Researcher: What stands out on this target is an arginine on a helix, surrounded by mostly greasy side chains. The target is a cytidyltransferase-like domain-containing protein from bacteria, and the binder is an antibody Fv. Here are the two sequences.
Target: MGALLLRGYSRLHRGAVVKVGLTSGVFDLIHYGHLVYLERCKAQCGKLIVGVDSDRMVKEAKGPLRPLIPELERLQMVQSLAHVDAAFMINCLEDLDYMVRAFQVNLVFKHEGFLDIDNVIGVRGTQAELCIIPDVPGLRSTSSIIEDILEKHRG
Starting design: VH: QVQLVQSGAEVKKPGASVKVSCRASGYTFTDHYMHWVRQAPGQGLEWMGWSNPDNGVTNYTQKFQGRVTLTTDTSINTAYMELSRLRPDDTAVYYCARFSFSPDSGNSLDPWGQGTLVTVSS VL: QSVLTQPPSASGSPGQSVTISCTGTSNNVGKLWFVSWYQHHPGKAPKLMIYEVSKRPSGVPDRFSGSKSGNTASLTVSGLQAEDEADYYCNSIGIYREEVFGGGTKLTVL

Structure prediction before any mutation:
């Protein structure tokens, strides 16, 4: 039976300090690409916390038709994922900076493709380092899923 | 030695505003969020909000949104809490508290100011 | 109502141990969320007693200890002394990064 829960006896170096990682995102219509990304983040740290963008932030960034899933439901979905140790809501970018400090985060994860090292919130002025996670080509996105649904279910 | 020293007690009438100061010393003021917490007579601690002295961003509880303004003056290492449209049930001791973010006290509120009694009465 | 639930009172005789509970949810106390404990004597500033669930700041006696199981954090005060009579508040961060306090527990030393 599963009585022998892994306490985090990870493959980390003997004597290594358990690192706390942080990432953030919309996590609307959770898909395999989300899971792979979070798994890769978790592989670099002992504990992973995840910020979930509020409905307001998503509408400001992606327009009034997004998100499809309300913020508290998106949060609960993320909290249920195996690689996520805790999740919280983001209403502004400063919330990420606050949480990097509040959890003494060591690693801030961003996916490949959008780098601005001088403007990564939660890294400047803290102990945290930026860690870039490579994308996996060919995985579906929330946008491509929406497009596929619209194409298949017109009418 | 890290210290937070608050302004003295105030007596106000309903409808007025109050501005409480909190002078910080012994640390880099802009490295730490400043929190404000109050305690009404016979009640527990009630969080009001925080400010980030580095950039002026604030976060308020919904209860105080629209009535509270948290500001800082980094030239004199001082944080301010202003509460407007005072009511008698705003009578309380108001505390500033530093978000510590340090090896000795982690992610907690340490230290606190001595408190400022604000009495609102007609 | 407080987001975090504490008993309104607790008591013990000098030299005994008392445990004060603080119950929340997996969104504020459970999992890896940190809980702090504050001692508040009336007329004085609150004092940090425990941070990060179980750590003590410098100067806090080791008879104060903290722990967490599931969605409940606990403060244990052993070897009770008269000066331990105070209000005790647990504190954590909620999912909207708001600081949340328990309702407080008045500890009486008999």
């Amino acid at each position: 039976m599963g009585a022998l829960l892994l306490r985090g006896y990870s493959r980390l170096h003997r004597g290594a300090v358990v690192k706390v990682g942080l990432t953030s995102g919309v996590f609307d219509l959770i898909h395999y690409g989300h899971l792979v990304y979070l798994e890769r983040c978790k592989a670099q740290c002992g504990k992973l916390i995840v910020g979930v963008d509020s409905d307001r932030m998503v509408k400001e960034a992606k327009g009034p038709l997004r998100p499809l899933i309300p913020e508290l439901e998106r949060l609960q979905m993320v909290q249920s994922l195996a690689h996520v140790d805790a999740a919280f809501m983001i209403n502004c970018l400063e919330d990420l900076d606050y949480m990097v400090r509040a959890f003494q985060v060591n690693l801030v994860f961003k996916h490949e493709g959008f780098l601005d090292i001088d403007n990564v919130i939660g890294v400047r002025g803290t102990q945290a380092e930026l860690c870039i996670i490579p994308d996996v080509p060919g995985l579906r996105s929330t946008s491509s899923i929406i497009e596929d649904i619209l194409e298949k279910h017109r009418g | 030695q890290v210290q937070l020293v608050q302004s003295g007690a105030e007596v106000k009438k309903p409808g007025a505003s109050v501005k409480v100061s909190c002078r910080a010393s012994g640390y880099t003021f802009t490295d730490h969020y400043m929190h404000w917490v109050r305690q009404a007579p016979g009640q527990g601690l009630e969080w009001m909000g925080w400010s980030n002295p580095d950039n002026g961003v604030t976060n308020y509880t919904q209860k105080f949104q629209g009535r509270v303004t948290l500001t800082t003056d980094t030239s004199i290492n001082t944080a301010y809490m202003e509460l407007s449209r005072l009511r008698p049930d705003d009578t309380a001791v108001y505390y500033c508290a530093r978000f510590s973010f340090s090896p000795d006290s982690g992610n907690s509120l340490d230290p606190w100011g001595q408190g400022t009694l604000v009495t609102v009465s007609s | 109502q407080s987001v975090l639930t504490q008993p309104p009172s607790a008591s013990g005789s000098p030299g005994q141990s008392v445990t004060i509970s603080c119950t929340g949810t997996s969104n504020n106390v459970g999992k890896l969320w940190f809980v702090s404990w504050y001692q508040h004597h009336p007329g004085k500033a609150p004092k940090l007693m425990i941070y990060e669930v179980s750590k003590r700041p410098s100067g806090v006696p080791d008879r104060f200890s903290g722990s967490k199981s599931g969605n409940t954090a606990s403060l244990t005060v052993s070897g009770l002394q008269a000066e331990d009579e105070a209000d005790y508040y647990c504190n954590s961060i909620g999912i909207y990064r708001e600081e949340v306090f328990g309702g407080g527990t008045k500890l009486t030393v008999l």
How does the starting design meet that arginine?

Modeller: It is R101, and heavy-chain F99 and F101 lie against it. Next to it, heavy-chain Y33 hydrogen-bonds to target E94 and D97 and rests on Y98. On the other side, light-chain L32, W33 and F34 cover target F103, while light-chain R97 forms a salt bridge with target D95. Numbering simply counts along each chain. The structures are models, and every verdict on binding here comes from computed interface scores, not from experiments.

Researcher: Take heavy-chain Y33→F + light-chain Y96→N. What happens?

Modeller: Y33 has the contacts just described. Light-chain Y96 hydrogen-bonds to target E71 and covers L72 and M89. Predicted affinity falls sharply, so the starting design remains the parent. The model finds no reliable placement for this mutant, so new contacts can't be read. One plausible reason is that asparagine offers far less nonpolar surface to L72 and M89 than tyrosine does.

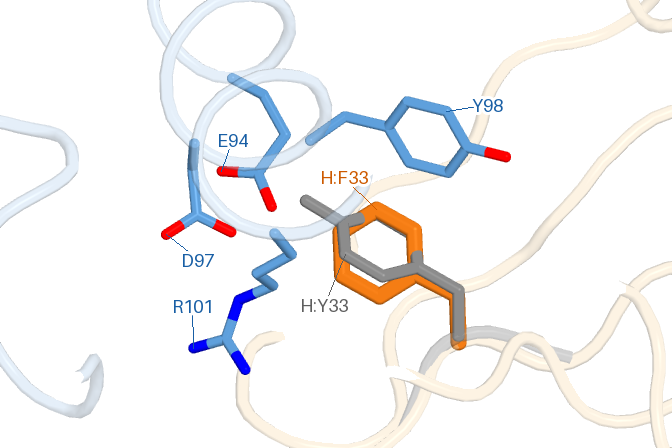
Heavy-chain Y33→F with the old side chain in gray, the new one in orange and target residues E94, D97, Y98 and R101 in blue. These views use one predicted model apiece and draw its polar contacts as dashes; the discussion ignores those that don't recur across predictions.

Researcher: Now keep heavy-chain Y33→F but pair it with light-chain R97→D.

Modeller: R97 lies along target F88, D95 and M99, hydrogen-bonds to the backbone of M89 and pairs with the charge on D95. The modelled interaction gets much weaker, and the parent is unchanged. Again the pose is too uncertain to give contacts. The likely trouble is charge: an aspartate here would replace an attraction to D95 with a repulsion.

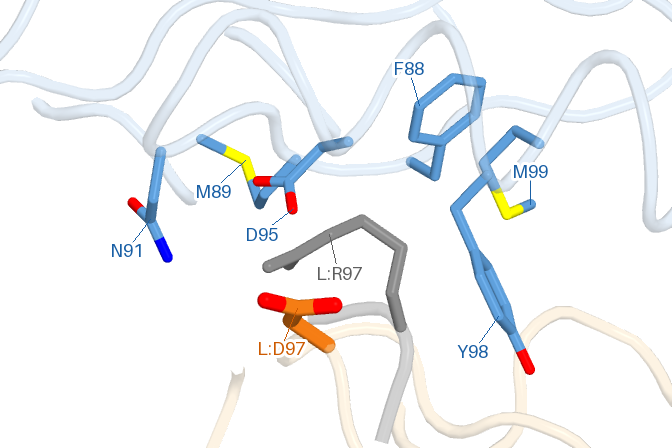
Light-chain R97→D near target F88, M89, N91, D95, Y98 and M99.

Researcher: And light-chain L32→R + light-chain Y96→P?

Modeller: L32 sits among target K47, I49, D85, A86 and F103, and Y96 is as before. This mutant ranks far worse than the parent, which stays in place. With no dependable pose, the reason is a guess: a charged arginine probably suits the greasy I49, A86 and F103 less well than leucine. The proline at 96 may matter just as much.

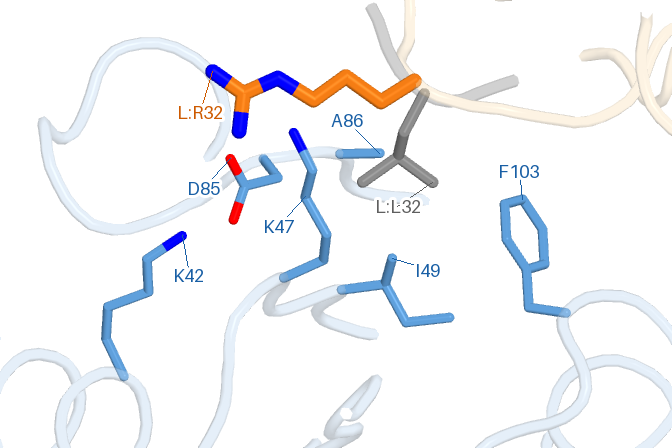
Light-chain L32→R near target K42, K47, I49, D85, A86 and F103.

Researcher: What about light-chain W33→S + light-chain Y96→N?

Modeller: W33 covers target A86, F88, M99 and F103, and Y96 still holds E71, L72 and M89. The pair is predicted to impair binding badly, so the parent is kept. No trustworthy contacts come out of the model. Both changes swap a large aromatic for a small polar residue, which probably costs nonpolar contact, but the two can't be separated.

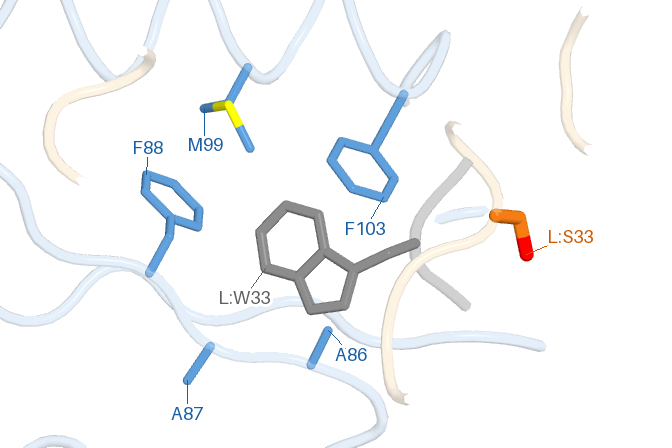
Light-chain W33→S near target A86, A87, F88, M99 and F103.

Researcher: Next is heavy-chain Y33→F once more, this time with light-chain I93→L.

Modeller: Y33 has its hydrogen bonds to target E94 and D97, while I93 only grazes Y98, M99 and A102. Predicted affinity rises, and this mutant becomes the parent. The binder shifts on the target. Heavy-chain F33 now lies against Y98 and R101, and light-chain L93 meets F88 and F103. Heavy-chain D54 gains a salt bridge with R101, while heavy-chain H35 lets go of Y98. The new opposite-charge pair may help offset the lost hydrogen bonds, though neither change can be credited alone.

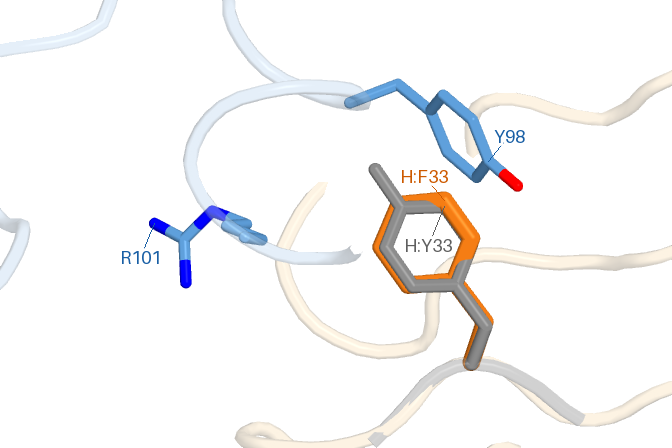
Heavy-chain Y33→F near target Y98 and R101, with the old binder laid onto the new pose.

Researcher: On that parent, try heavy-chain N52→P + light-chain Y96→N.

Modeller: After the shift, N52 makes only slight contact with target R101. Y96 keeps its hydrogen bond to E71 and its place against M89. The mutant ranks much lower, and the parent holds. The model can't place it with confidence. Y96→N now sits in three large losses with three different partners, which suggests, without proving, that the lost aromatic surface matters.

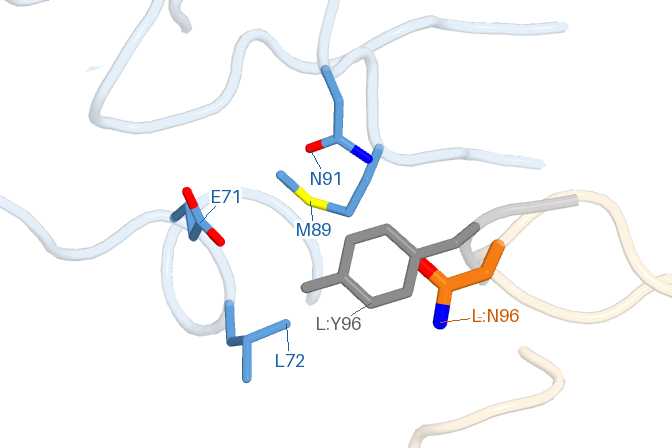
Light-chain Y96→N near target E71, L72, M89 and N91.

Researcher: How about two heavy-chain changes, V57→I + S102→Y?

Modeller: V57 brushes target E94, and S102 brushes Q104. Binding is predicted to be far weaker, so the parent carries on. Here there is a pose to read: I57 still only brushes E94, and Y102 lies more fully against Q104. Nothing in those contacts explains so large a drop.

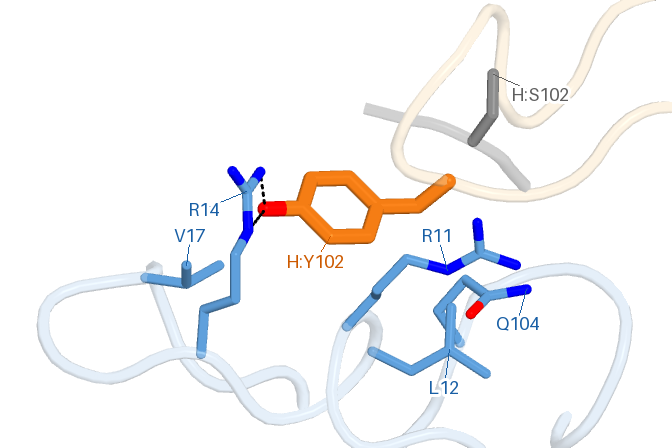
Heavy-chain S102→Y near target R11, L12, R14, V17 and Q104.

Researcher: Then heavy-chain P103→D + light-chain W33→F?

Modeller: P103 has no lasting contact with the target. W33 now lies against target K47, I49, D85 and A86. This one ranks better and takes over as the parent. D103 also finds no lasting contact, whereas light-chain F33 reaches Q79, D85, A86 and A87. Light-chain K31 loses a hydrogen bond to the backbone of Q79. Phenylalanine plausibly works because it stays aromatic and nonpolar beside the two alanines, but the share owed to D103 is unknown.

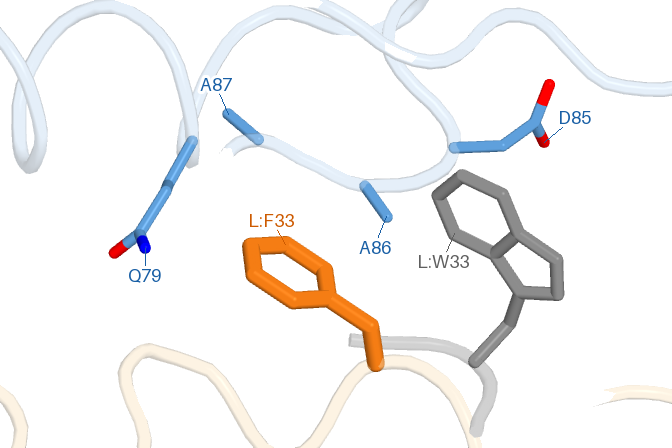
Light-chain W33→F near target Q79, D85, A86 and A87, with the old binder laid onto the new pose.

Researcher: Back to the heavy chain, with D54→Y + S102→L.

Modeller: D54 holds the salt bridge with target R101, and S102 lightly touches V20 and K47. The modelled interaction weakens greatly, leaving the parent as it is. The mutant's pose is unreliable. Tyrosine has no negative charge to pair with R101, which is a likely part of the loss, though S102→L may contribute.

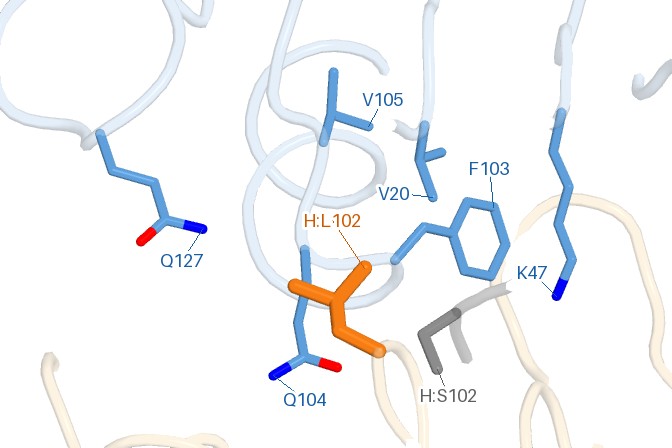
Heavy-chain S102→L near target V20, K47, F103, Q104, V105 and Q127.

Researcher: What does heavy-chain N52→M + light-chain L93→F do?

Modeller: N52 has its slight contact with target R101, and L93 lies on F88 and F103. Predicted affinity drops steeply, and the parent survives. M52 touches R101 as lightly as before, and F93 meets the same two phenylalanines. The pose moves, however, and light-chain K31 and F33 both lose Q79, while heavy-chain F101 gains Q104. Perhaps F93 is too bulky for the spot, but the contacts alone don't settle it.

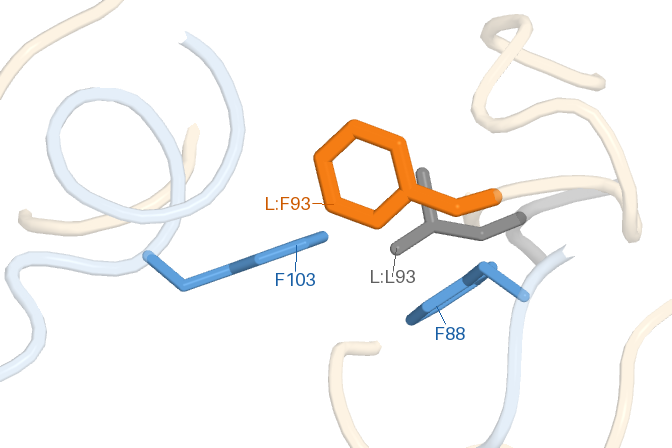
Light-chain L93→F near target F88 and F103.

Researcher: And heavy-chain F33→S + light-chain G30→A?

Modeller: Heavy-chain F33 lies against target R101 and A102, and light-chain G30 just reaches Q79. The mutant ranks far lower, so the parent remains. S33 has no lasting contact, while A30 meets F88. In the shifted pose, the D54 salt bridge with R101 disappears, and heavy-chain F99 and F101 both come away from F103. Light-chain K31 gains hydrogen bonds to the backbones of Q79 and V84, and light-chain F33 gains K47. Small, polar serine probably can't replace the aromatic surface lost at heavy-chain 33.

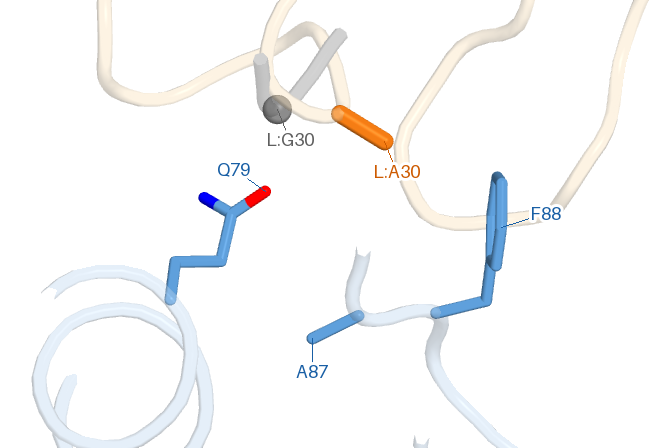
Light-chain G30→A near target Q79, A87 and F88, with the old binder laid onto the new pose.

Researcher: Consider heavy-chain N52→R + light-chain F33→L.

Modeller: N52 still only skims target R101, and light-chain F33 covers Q79, D85, A86 and A87. Predicted affinity is essentially unchanged, so the parent is retained. R52 forms salt bridges with E94 and D97 but also sits close to R101, which has the same charge. L33 touches I49 and A86. Heavy-chain F101 trades F103 for R101, A102 and Q104, while heavy-chain F99 loses F103. The attraction and repulsion around R52 may partly cancel.

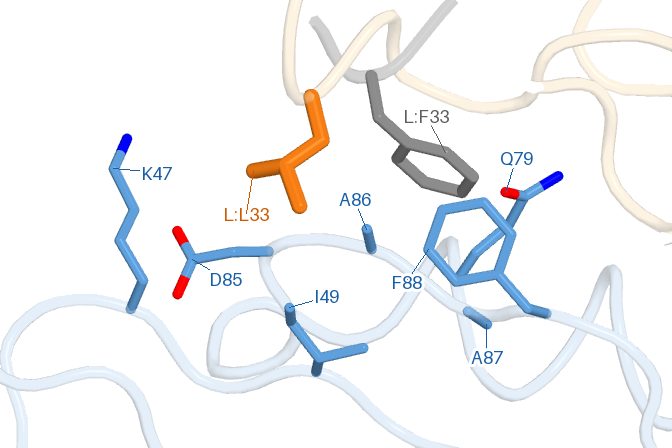
Light-chain F33→L near target K47, I49, Q79, D85, A86, A87 and F88.

Researcher: Now two light-chain changes, F33→T + R97→A.

Modeller: F33 is as described. R97 has its salt bridge with target D95, its hydrogen bond to the backbone of M89, and contact with F88, D95, M99 and F103. The pair is predicted to impair binding severely, and the parent stands. T33 only grazes K47 and D85. A97 keeps F88 and F103 but can't pair with D95, and light-chain Y96 loses its hydrogen bond to E71. The missing positive charge is a likely cause, though T33 may add to the damage.

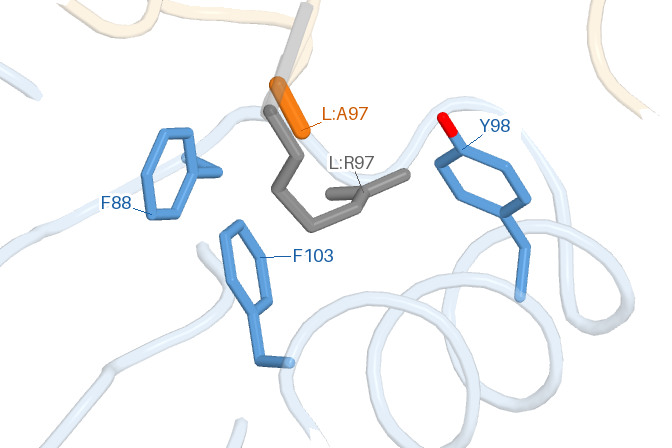
Light-chain R97→A near target F88, Y98 and F103, with the old binder laid onto the new pose.

Researcher: What about heavy-chain D103→P + light-chain F33→P?

Modeller: D103 touches nothing lasting, and light-chain F33 has its contacts with target Q79, D85, A86 and A87. This mutant ranks higher and becomes the parent. P103, the residue the starting design had, now lies against V18, K19 and V20. Light-chain P33 keeps only A86, light-chain L32 gains F88, and light-chain Y96 gives up its hydrogen bond to E71. Nonpolar proline plausibly suits V18 and V20, but the two changes are not tested apart.

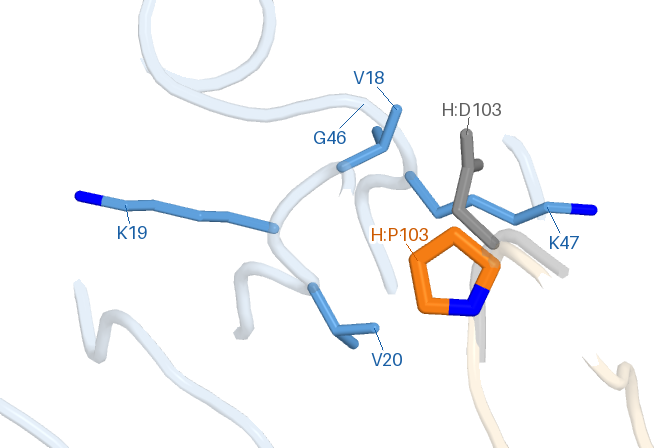
Heavy-chain D103→P near target V18, K19, V20, G46 and K47.

Researcher: Where does that leave the best design?

Modeller: That parent is the overall best, and its predicted affinity is far above the starting design's. It differs from the start at three positions: heavy-chain Y33→F, light-chain W33→P and light-chain I93→L.
Final design: VH: QVQLVQSGAEVKKPGASVKVSCRASGYTFTDHFMHWVRQAPGQGLEWMGWSNPDNGVTNYTQKFQGRVTLTTDTSINTAYMELSRLRPDDTAVYYCARFSFSPDSGNSLDPWGQGTLVTVSS VL: QSVLTQPPSASGSPGQSVTISCTGTSNNVGKLPFVSWYQHHPGKAPKLMIYEVSKRPSGVPDRFSGSKSGNTASLTVSGLQAEDEADYYCNSLGIYREEVFGGGTKLTVL

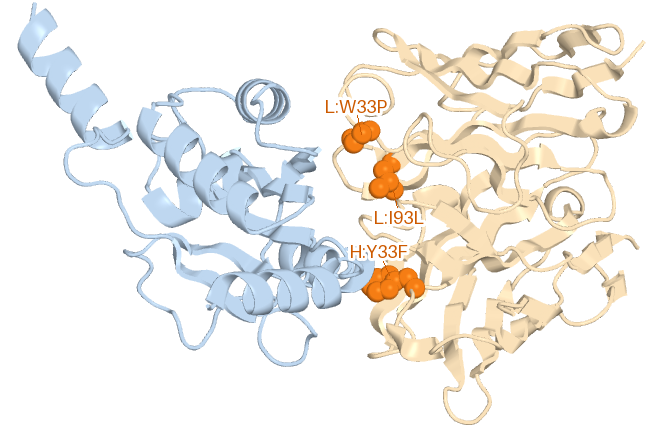
The whole final complex, with the target in pale blue, the binder in pale orange, and heavy-chain F33, light-chain P33 and light-chain L93 as orange spheres.

Researcher: So what does this target want from a binder?

Modeller: The predictions favor a mostly nonpolar surface with a few well-placed charges. Around target R101, they favor an aromatic at heavy-chain 33, with F99 and F101 beside it reaching A102 and F103, and an acid at heavy-chain 54 to pair with R101. Serine at 33 and tyrosine at 54 each appear in a large loss, though never alone.

On the light chain, R97 looks like the key charge. Both replacements, D and A, come with large losses, and both remove the partner for D95. Y96 is just as sensitive: N and P always accompany large losses. Its contact with M89 seems to matter more than its hydrogen bond to E71, which the best design lacks.

Near F88 and F103, leucine at light-chain 93 is favored over phenylalanine, with some doubt because the changes came in pairs. Light-chain 33 accepts F, L or P beside A86, while S and T appear only in losing pairs. Leucine at light-chain 32 is a safer choice than arginine.

Heavy-chain 103 is less clear, since both D and P appear in improved mutants, but only P gains contact with V18, K19 and V20. Heavy-chain 52 tolerates arginine without a net gain. The larger Y and L at heavy-chain 102 both come with large losses, so the predictions favor leaving that serine alone.